Interviewer: The target is a hemagglutinin from Pseudomonadota, possibly a single domain: MKNSVQKSSQQYQGQSVYKATDDVGEYIKKGDQFYLDGQHKDHLEVFDKRGNFRAVLNLDGSLNEAKTKAAEGRKFK

The starting antibody Fv is: VH: EVQLVESGGGLVQPGGSLKLSCAASGFTFSDSTMHWVRQASGKGLEWVGRIEDKINNSATAYAASMRGRLTISRDDSKNTAFLQMNSLKSDDTAMYYCVILAYSAVFQWGQGTLVTVSS VL: DIVMTQSPLSLSVTPGEPASISCRSSQSLSFIELLTPLEWYLQKPGQSPQPLIYLGSERASGVPDRFSGSGSGTDFTLKIIRVEAEDAGTYYCMQYYNRPLTFGQGTRLEIK

The predicted pose of the binder on its target:
Amino acid sequence: MKNSVQKSSQQYQGQSVYKATDDVGEYIKKGDQFYLDGQHKDHLEVFDKRGNFRAVLNLDGSLNEAKTKAAEGRKFK
Amino acid sequence: EVQLVESGGGLVQPGGSLKLSCAASGFTFSDSTMHWVRQASGKGLEWVGRIEDKINNSATAYAASMRGRLTISRDDSKNTAFLQMNSLKSDDTAMYYCVILAYSAVFQWGQGTLVTVSS
Amino acid sequence: DIVMTQSPLSLSVTPGEPASISCRSSQSLSFIELLTPLEWYLQKPGQSPQPLIYLGSERASGVPDRFSGSGSGTDFTLKIIRVEAEDAGTYYCMQYYNRPLTFGQGTRLEIK
Repeated sequence: MKNSVQKSSQQYQGQSVYKATDDVGEYIKKGDQFYLDGQHKDHLEVFDKRGNFRAVLNLDGSLNEAKTKAAEGRKFK
Repeated sequence: EVQLVESGGGLVQPGGSLKLSCAASGFTFSDSTMHWVRQASGKGLEWVGRIEDKINNSATAYAASMRGRLTISRDDSKNTAFLQMNSLKSDDTAMYYCVILAYSAVFQWGQGTLVTVSS
Repeated sequence: DIVMTQSPLSLSVTPGEPASISCRSSQSLSFIELLTPLEWYLQKPGQSPQPLIYLGSERASGVPDRFSGSGSGTDFTLKIIRVEAEDAGTYYCMQYYNRPLTFGQGTRLEIK
């Protein structure tokens, strides 16, 4: 998956925000933005390019179903 | 400040049982997954099991080598997790640590509690 | 389970000289290339493990800049550019990419 993710200059809660330049695994789509959770740093929070919540992923890219359900409706910025 | 304090270790005979505690403070314990890790004297670190946070219904998992002999539980009202160990063998002799990733970039470790299984 | 294999298992280093410790994983730890869920620890005698490096390359708070972590995929390295006496102990790598947490077998560092 070379060159599928870029680190942006944006920070959120002390974590760098990354942008997908291509699809990454099942749940990250081109244009999505994501960051490592600032509180526990054991999962990724994924939003589309418009800031709508998409998913919470474990660090191996698998879906964290419970946390995804808990975060439905969140808006990034 | 995050603090983890293990207790309940001691000397027990083979085939015996022991219940360890991990008392947590300085963070929202119910939001955190907690792991037990052990280390025999002069040996490496070995993951033993975990108990998930409240959102994941406090689900448990155990190392294959310990399957059937352990029960991990938690009491979030007391910020405490427990490791119930049964049918103990001499090779279960080890320092037992509770380990958590909370409010830090790094995993936080307690000081450990020693379990000695000997006749 | 992801198997973590360290080398060497023991090394002896003269103060002021560099040291390098390798850790290999049985599968890639990289879903996101820039985020490697790997921690390095130093355990001094009679103490619990002390974090040194997280996410493969980031120094934990209070860790001197003579420690650095690098690597990607399946090969990871901890380097100490100038070893000091207080660096003696056993070093472990740990992956938290996938369940369960797994550790390398340890590398004992002695100071000559």

Where do they meet?

Designer: The light chain (LC) covers a hydrophobic target patch including Phe34, Leu44, Leu57 and Leu59, while the heavy chain (HC) meets the loop from Gln39 to Asp42. Numbering is sequential along each chain, and residues without HC or LC are the target's. All structures and outcomes here are model predictions, which experiments might contradict.

Interviewer: What about proline in place of HC Tyr103, valine in place of LC Leu29 and leucine in place of LC Tyr97?

Designer: That mutant is a predicted loss. HC Pro103 gives up tyrosine's hydrogen bonds to Gln39, a possible cause. LC position 29 still has no steady contact, and LC Leu97 keeps Leu59 and Asp60.

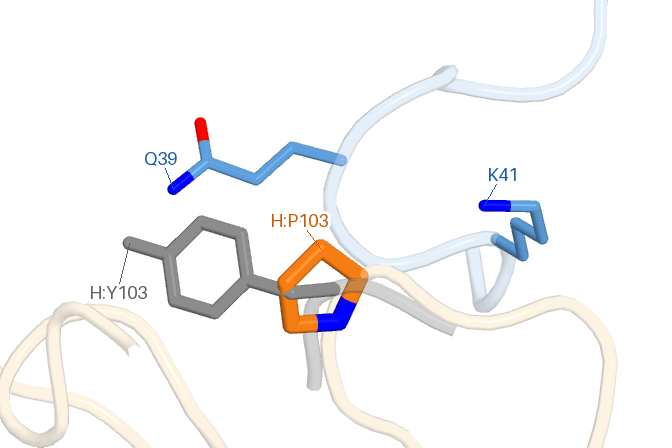
Proline in place of HC Tyr103 near Gln39 and Lys41, with the old side chain gray, the new orange and target residues blue. Throughout, dashed lines are the polar contacts of just the one model drawn; some don't hold up in repeat predictions, and the text doesn't count them.

Interviewer: Leucine in place of LC Phe31, with valine in place of LC Ile32?

Designer: A predicted loss, with no reliable pose. LC Phe31 nestles among Val24, Ile28, Leu44 and Leu57, and LC Ile32 against Val5 and Phe34. Smaller side chains may underfill that patch.

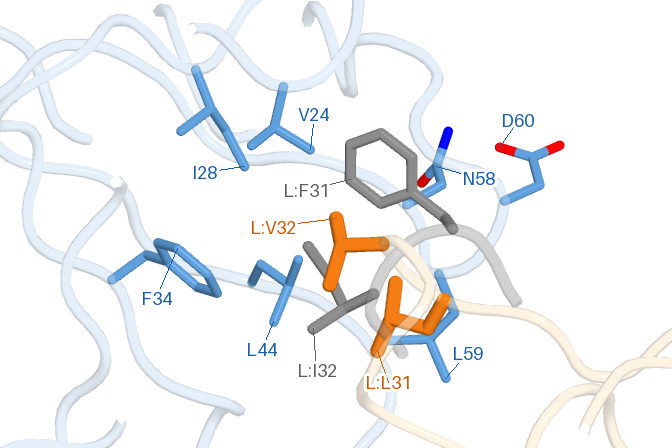
Leucine at LC 31 and valine at LC 32, near Val24, Phe34 and Leu44.

Interviewer: Arginine in place of HC Ala105, tyrosine in place of LC Phe31 and aspartate in place of LC Pro37?

Designer: The predicted loss is large, and the placement uncertain. Possibly a hydroxyl suits the hydrophobic patch poorly, as would a charge where LC Pro37 meets Leu59. HC Arg105 might also repel nearby Lys41.

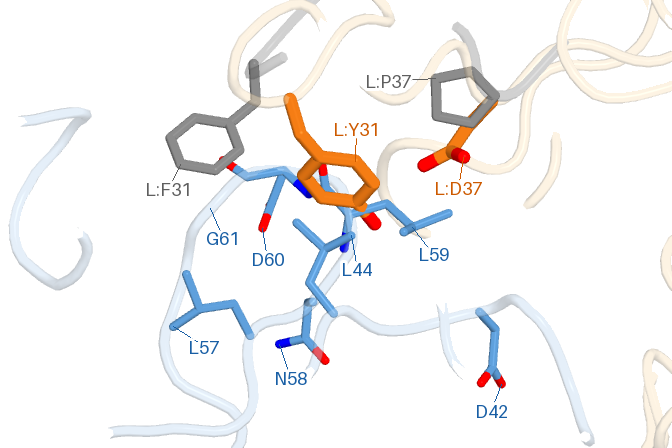
Tyrosine at LC 31 and aspartate at LC 37, overlaid on the earlier pose near Leu44 and Leu59.

Interviewer: Asparagine in place of HC Tyr103 and serine in place of HC Ala105?

Designer: A predicted gain makes this the running best. HC Asn103 keeps the backbone hydrogen bond to Gln39, suggesting the ring is dispensable, while HC Ser105, like alanine, only grazes Lys41. Hydrogen bonds appear from HC Ser32 to His40 and LC Tyr97 to Asp60.

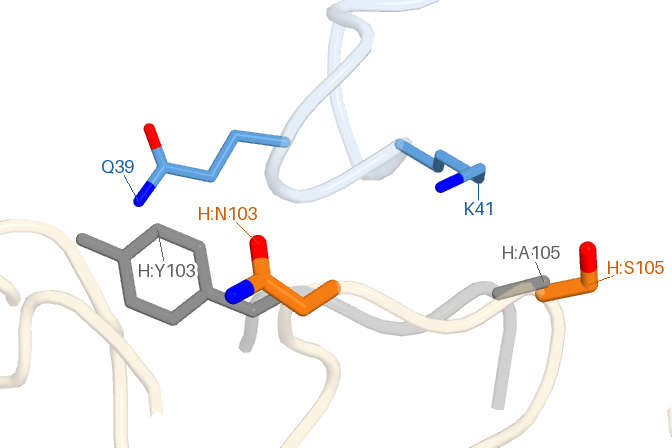
Asparagine at HC 103 and serine at HC 105, beside Gln39 and Lys41.

Interviewer: Aspartate in place of HC Ile55, serine in place of LC Phe31 and histidine in place of LC Tyr97?

Designer: A large predicted loss, without a trustworthy pose. The original residues lie against Ala66, the hydrophobic patch and Leu59, respectively. More polar replacements plausibly weaken that packing.

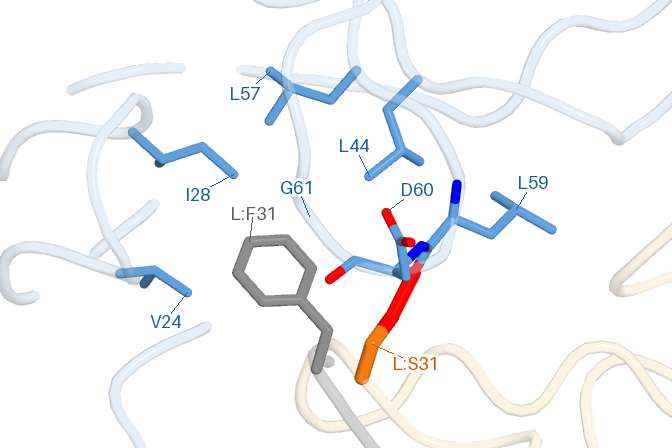
Serine in place of LC Phe31, near Ile28, Leu44 and Leu57.

Interviewer: Valine in place of HC Asn56, methionine in place of LC Ile32 and tyrosine in place of LC Arg99?

Designer: This brings a large predicted loss. HC Val56 packs against Lys67 and LC Met32 adds Val24, but salt bridges vanish between LC Arg99 and Asp42 and between HC Asp53 and Lys67. The extra packing apparently cannot compensate.

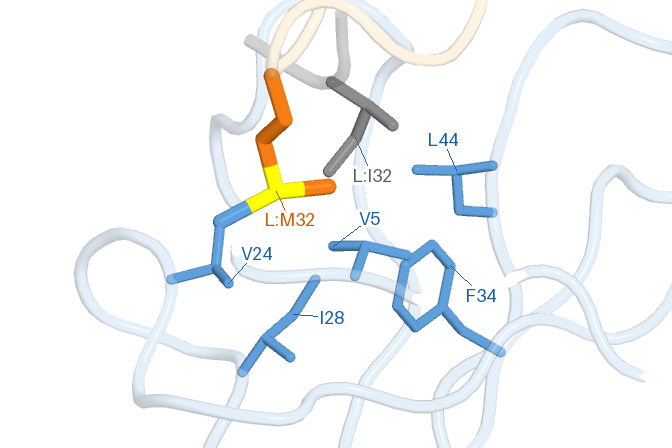
Methionine in place of LC Ile32, near Val5, Val24 and Phe34.

Interviewer: Threonine in place of HC Asp53, isoleucine in place of LC Pro37 and glutamate in place of LC Leu55?

Designer: A predicted loss. The pose shifts, LC Ile37 adds Leu36 and LC Glu55 hydrogen-bonds to Tyr18. However, the Lys67 salt bridge and HC hydrogen bonds to His40 disappear, perhaps outweighing those additions.

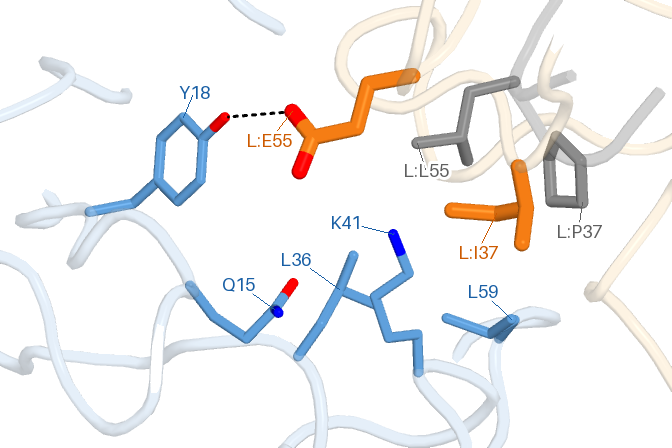
Isoleucine at LC 37 and glutamate at LC 55, near Tyr18, Leu36 and Leu59.

Interviewer: Tyrosine in place of both HC Ser32 and LC Ile32, with proline in place of HC Asn103?

Designer: The result is a large predicted loss. The HC swaps remove hydrogen bonds to His40 and Gln39, which may loosen that loop's hold. LC Tyr32 leaves Val5 and Phe34 for Val24 and Gly25.

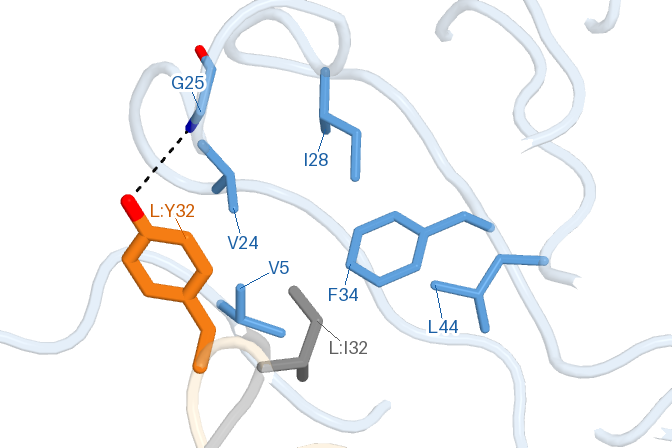
Tyrosine in place of LC Ile32, near Val24, Gly25 and Phe34.

Interviewer: Proline in place of HC Leu101, tyrosine in place of LC Ile32 and aspartate in place of LC Glu33?

Designer: A predicted gain, and the new running best. In a shifted pose, HC Pro101 adds Gln39 to leucine's His40 and Lys41 contacts, while the Lys67 salt bridge goes. LC Tyr32 meets Val24, Gly25 and Gly61, and LC Asp33 still just brushes Lys2. The same tyrosine appears in the previous mutant, so its companions seem to matter.

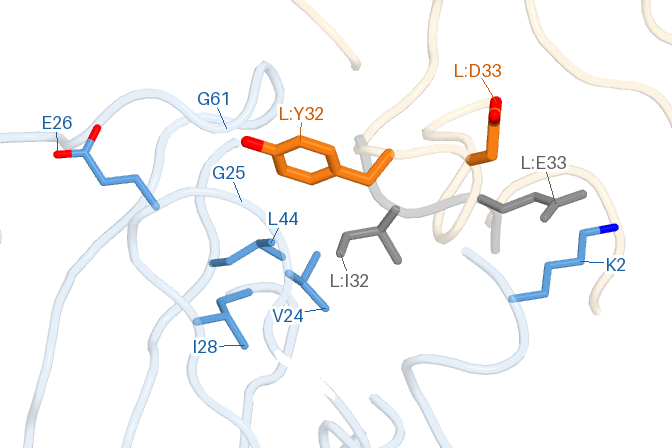
Tyrosine at LC 32 and aspartate at LC 33, near Lys2, Val24 and Gly25.

Interviewer: Lysine in place of HC Asp31, isoleucine in place of LC Leu35 and phenylalanine in place of LC Tyr96?

Designer: No real change is predicted, so the running best stands. Both LC replacements add Leu36, but LC Phe31 slips off Ile28, Leu44 and Leu57, and HC Lys31 only skims Gln39. These effects may cancel.

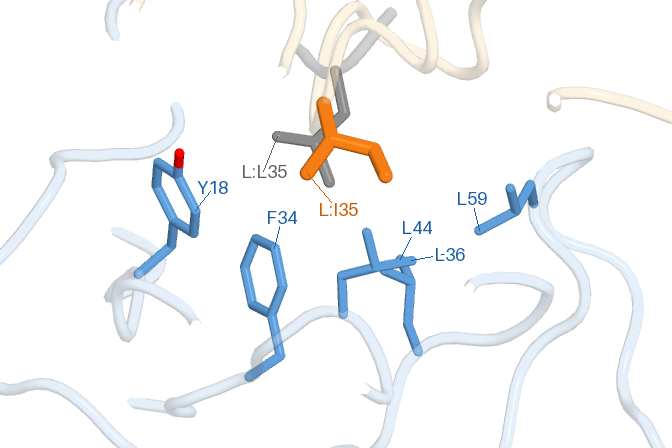
Isoleucine in place of LC Leu35, near Tyr18, Leu36 and Leu44.

Interviewer: Lysine in place of HC Asp31, glycine in place of HC Ser104 and phenylalanine in place of LC Pro37?

Designer: A large predicted gain makes this the running best. LC Phe37 covers Leu36 as well as Leu59, plausibly filling hydrophobic space. HC Lys31 trades Gln39 packing for a backbone hydrogen bond to His40, and HC Gly104 retains backbone bonds to Gln15 and Lys41. No swap can be credited alone.

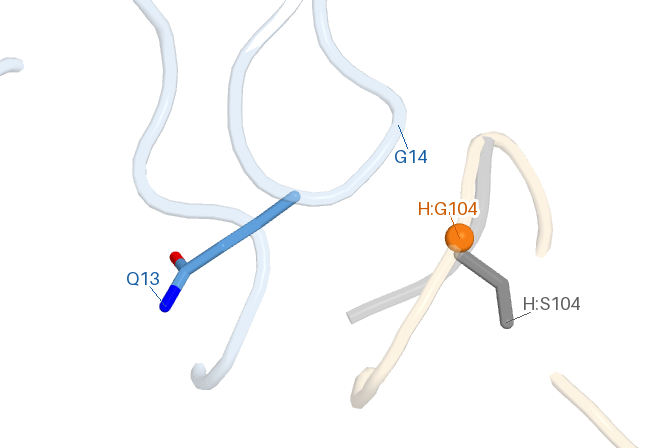
Glycine in place of HC Ser104, beside Gln13 and Gly14.

Interviewer: Asparagine in place of LC Ser30, methionine in place of LC Phe31 and valine in place of LC Leu34?

Designer: Together they give a large predicted loss. LC Met31 keeps Leu44 but loses the ring's contacts with Ile28, Phe34 and Leu57, a likely cost. LC Val34 leaves Met1 and Lys2, and LC position 30 contributes little contact either way.

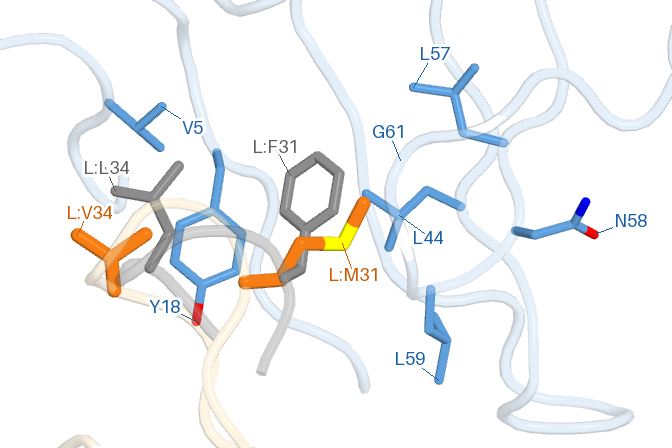
Methionine at LC 31 and valine at LC 34, near Val5, Leu44 and Leu57.

Interviewer: Serine in place of HC Thr33 and phenylalanine in place of LC Tyr96?

Designer: The prediction is essentially level. HC Thr33 has little contact to lose, and LC Phe96 keeps Lys41 while adding Leu36, so the hydroxyl seems unnecessary.

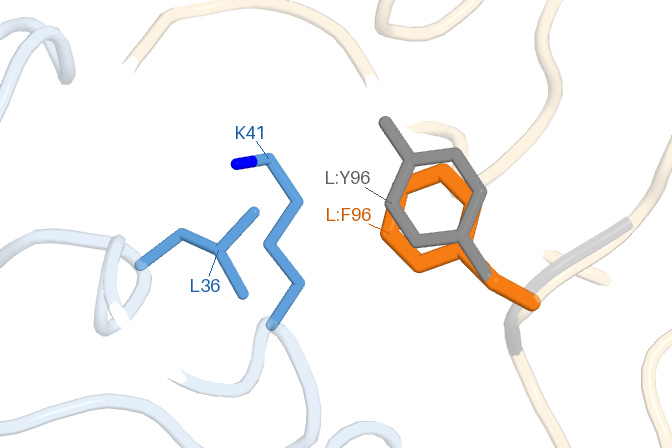
Phenylalanine in place of LC Tyr96, beside Leu36 and Lys41.

Interviewer: Serine in place of HC Thr33, proline in place of HC Asn103 and valine in place of LC Leu34?

Designer: Neither gain nor loss is predicted. Both HC positions are marginal here, and HC Asn103 no longer has a Gln39 bond for proline to break. LC Val34 keeps Val5 and adds Phe34, and its tolerance points suspicion toward the earlier methionine.

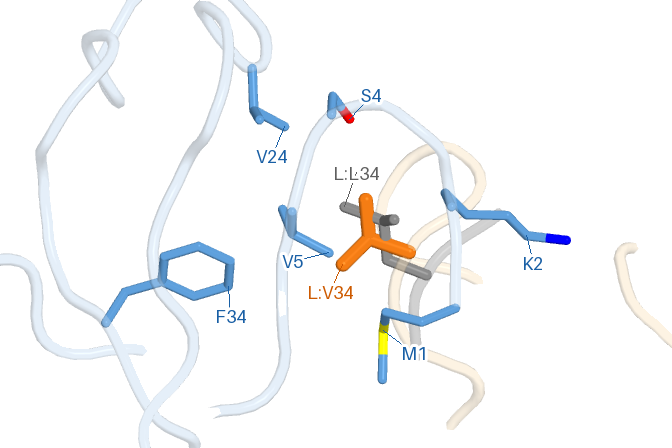
Valine in place of LC Leu34, near Met1, Val5 and Phe34.

Interviewer: Leucine in place of HC Asp53, aspartate in place of HC Ala102 and methionine in place of LC Phe37?

Designer: A predicted loss. HC Leu53 cannot keep aspartate's hydrogen bond to His40, although HC Asp102 gains a backbone bond to Gln39. LC Met37 still meets Leu36 and Leu59, so the contacts leave the cause unsettled.

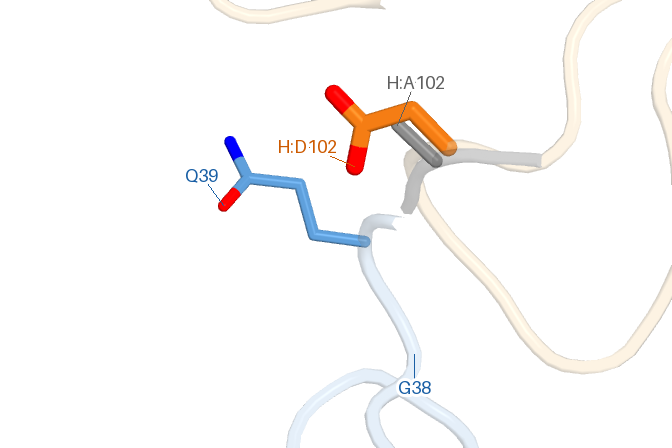
Aspartate in place of HC Ala102, beside Gly38 and Gln39.

Interviewer: Which design comes out on top?

Designer: The one carrying HC Lys31, Pro101, Asn103, Gly104 and Ser105, with LC Tyr32, Asp33 and Phe37. It shows a large predicted gain over the start, with a confidently modelled interface: VH: EVQLVESGGGLVQPGGSLKLSCAASGFTFSKSTMHWVRQASGKGLEWVGRIEDKINNSATAYAASMRGRLTISRDDSKNTAFLQMNSLKSDDTAMYYCVIPANGSVFQWGQGTLVTVSS VL: DIVMTQSPLSLSVTPGEPASISCRSSQSLSFYDLLTFLEWYLQKPGQSPQPLIYLGSERASGVPDRFSGSGSGTDFTLKIIRVEAEDAGTYYCMQYYNRPLTFGQGTRLEIK

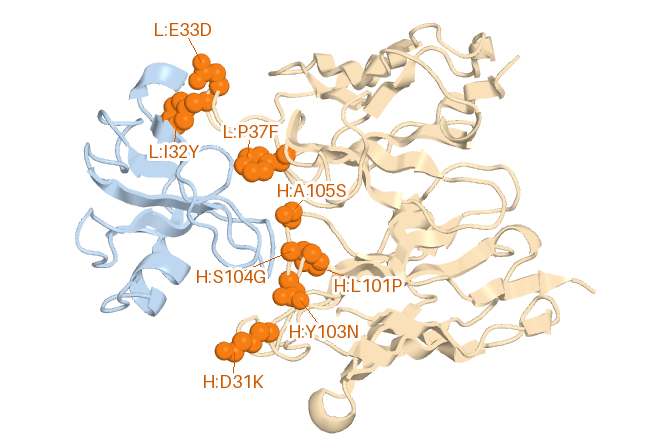
The final complex, target pale blue and binder pale orange, with changed side chains as orange spheres.

Interviewer: What does this target want from a binder?

Designer: The predictions favor phenylalanine at LC 31 against Ile28, Phe34, Leu44 and Leu57, and another at LC 37 over Leu36 and Leu59. They favor compact HC Pro101, Gly104 and Ser105 making backbone hydrogen bonds with Lys41 or Gln15, plus HC Asp53 for His40 and LC Arg99 for Asp42. HC 33 and LC 34 and 96 appear to tolerate conservative swaps. Avoid replacing LC Phe31, putting charge on the hydrophobic patch or removing those polar partners, remembering that the evidence comes from combined swaps.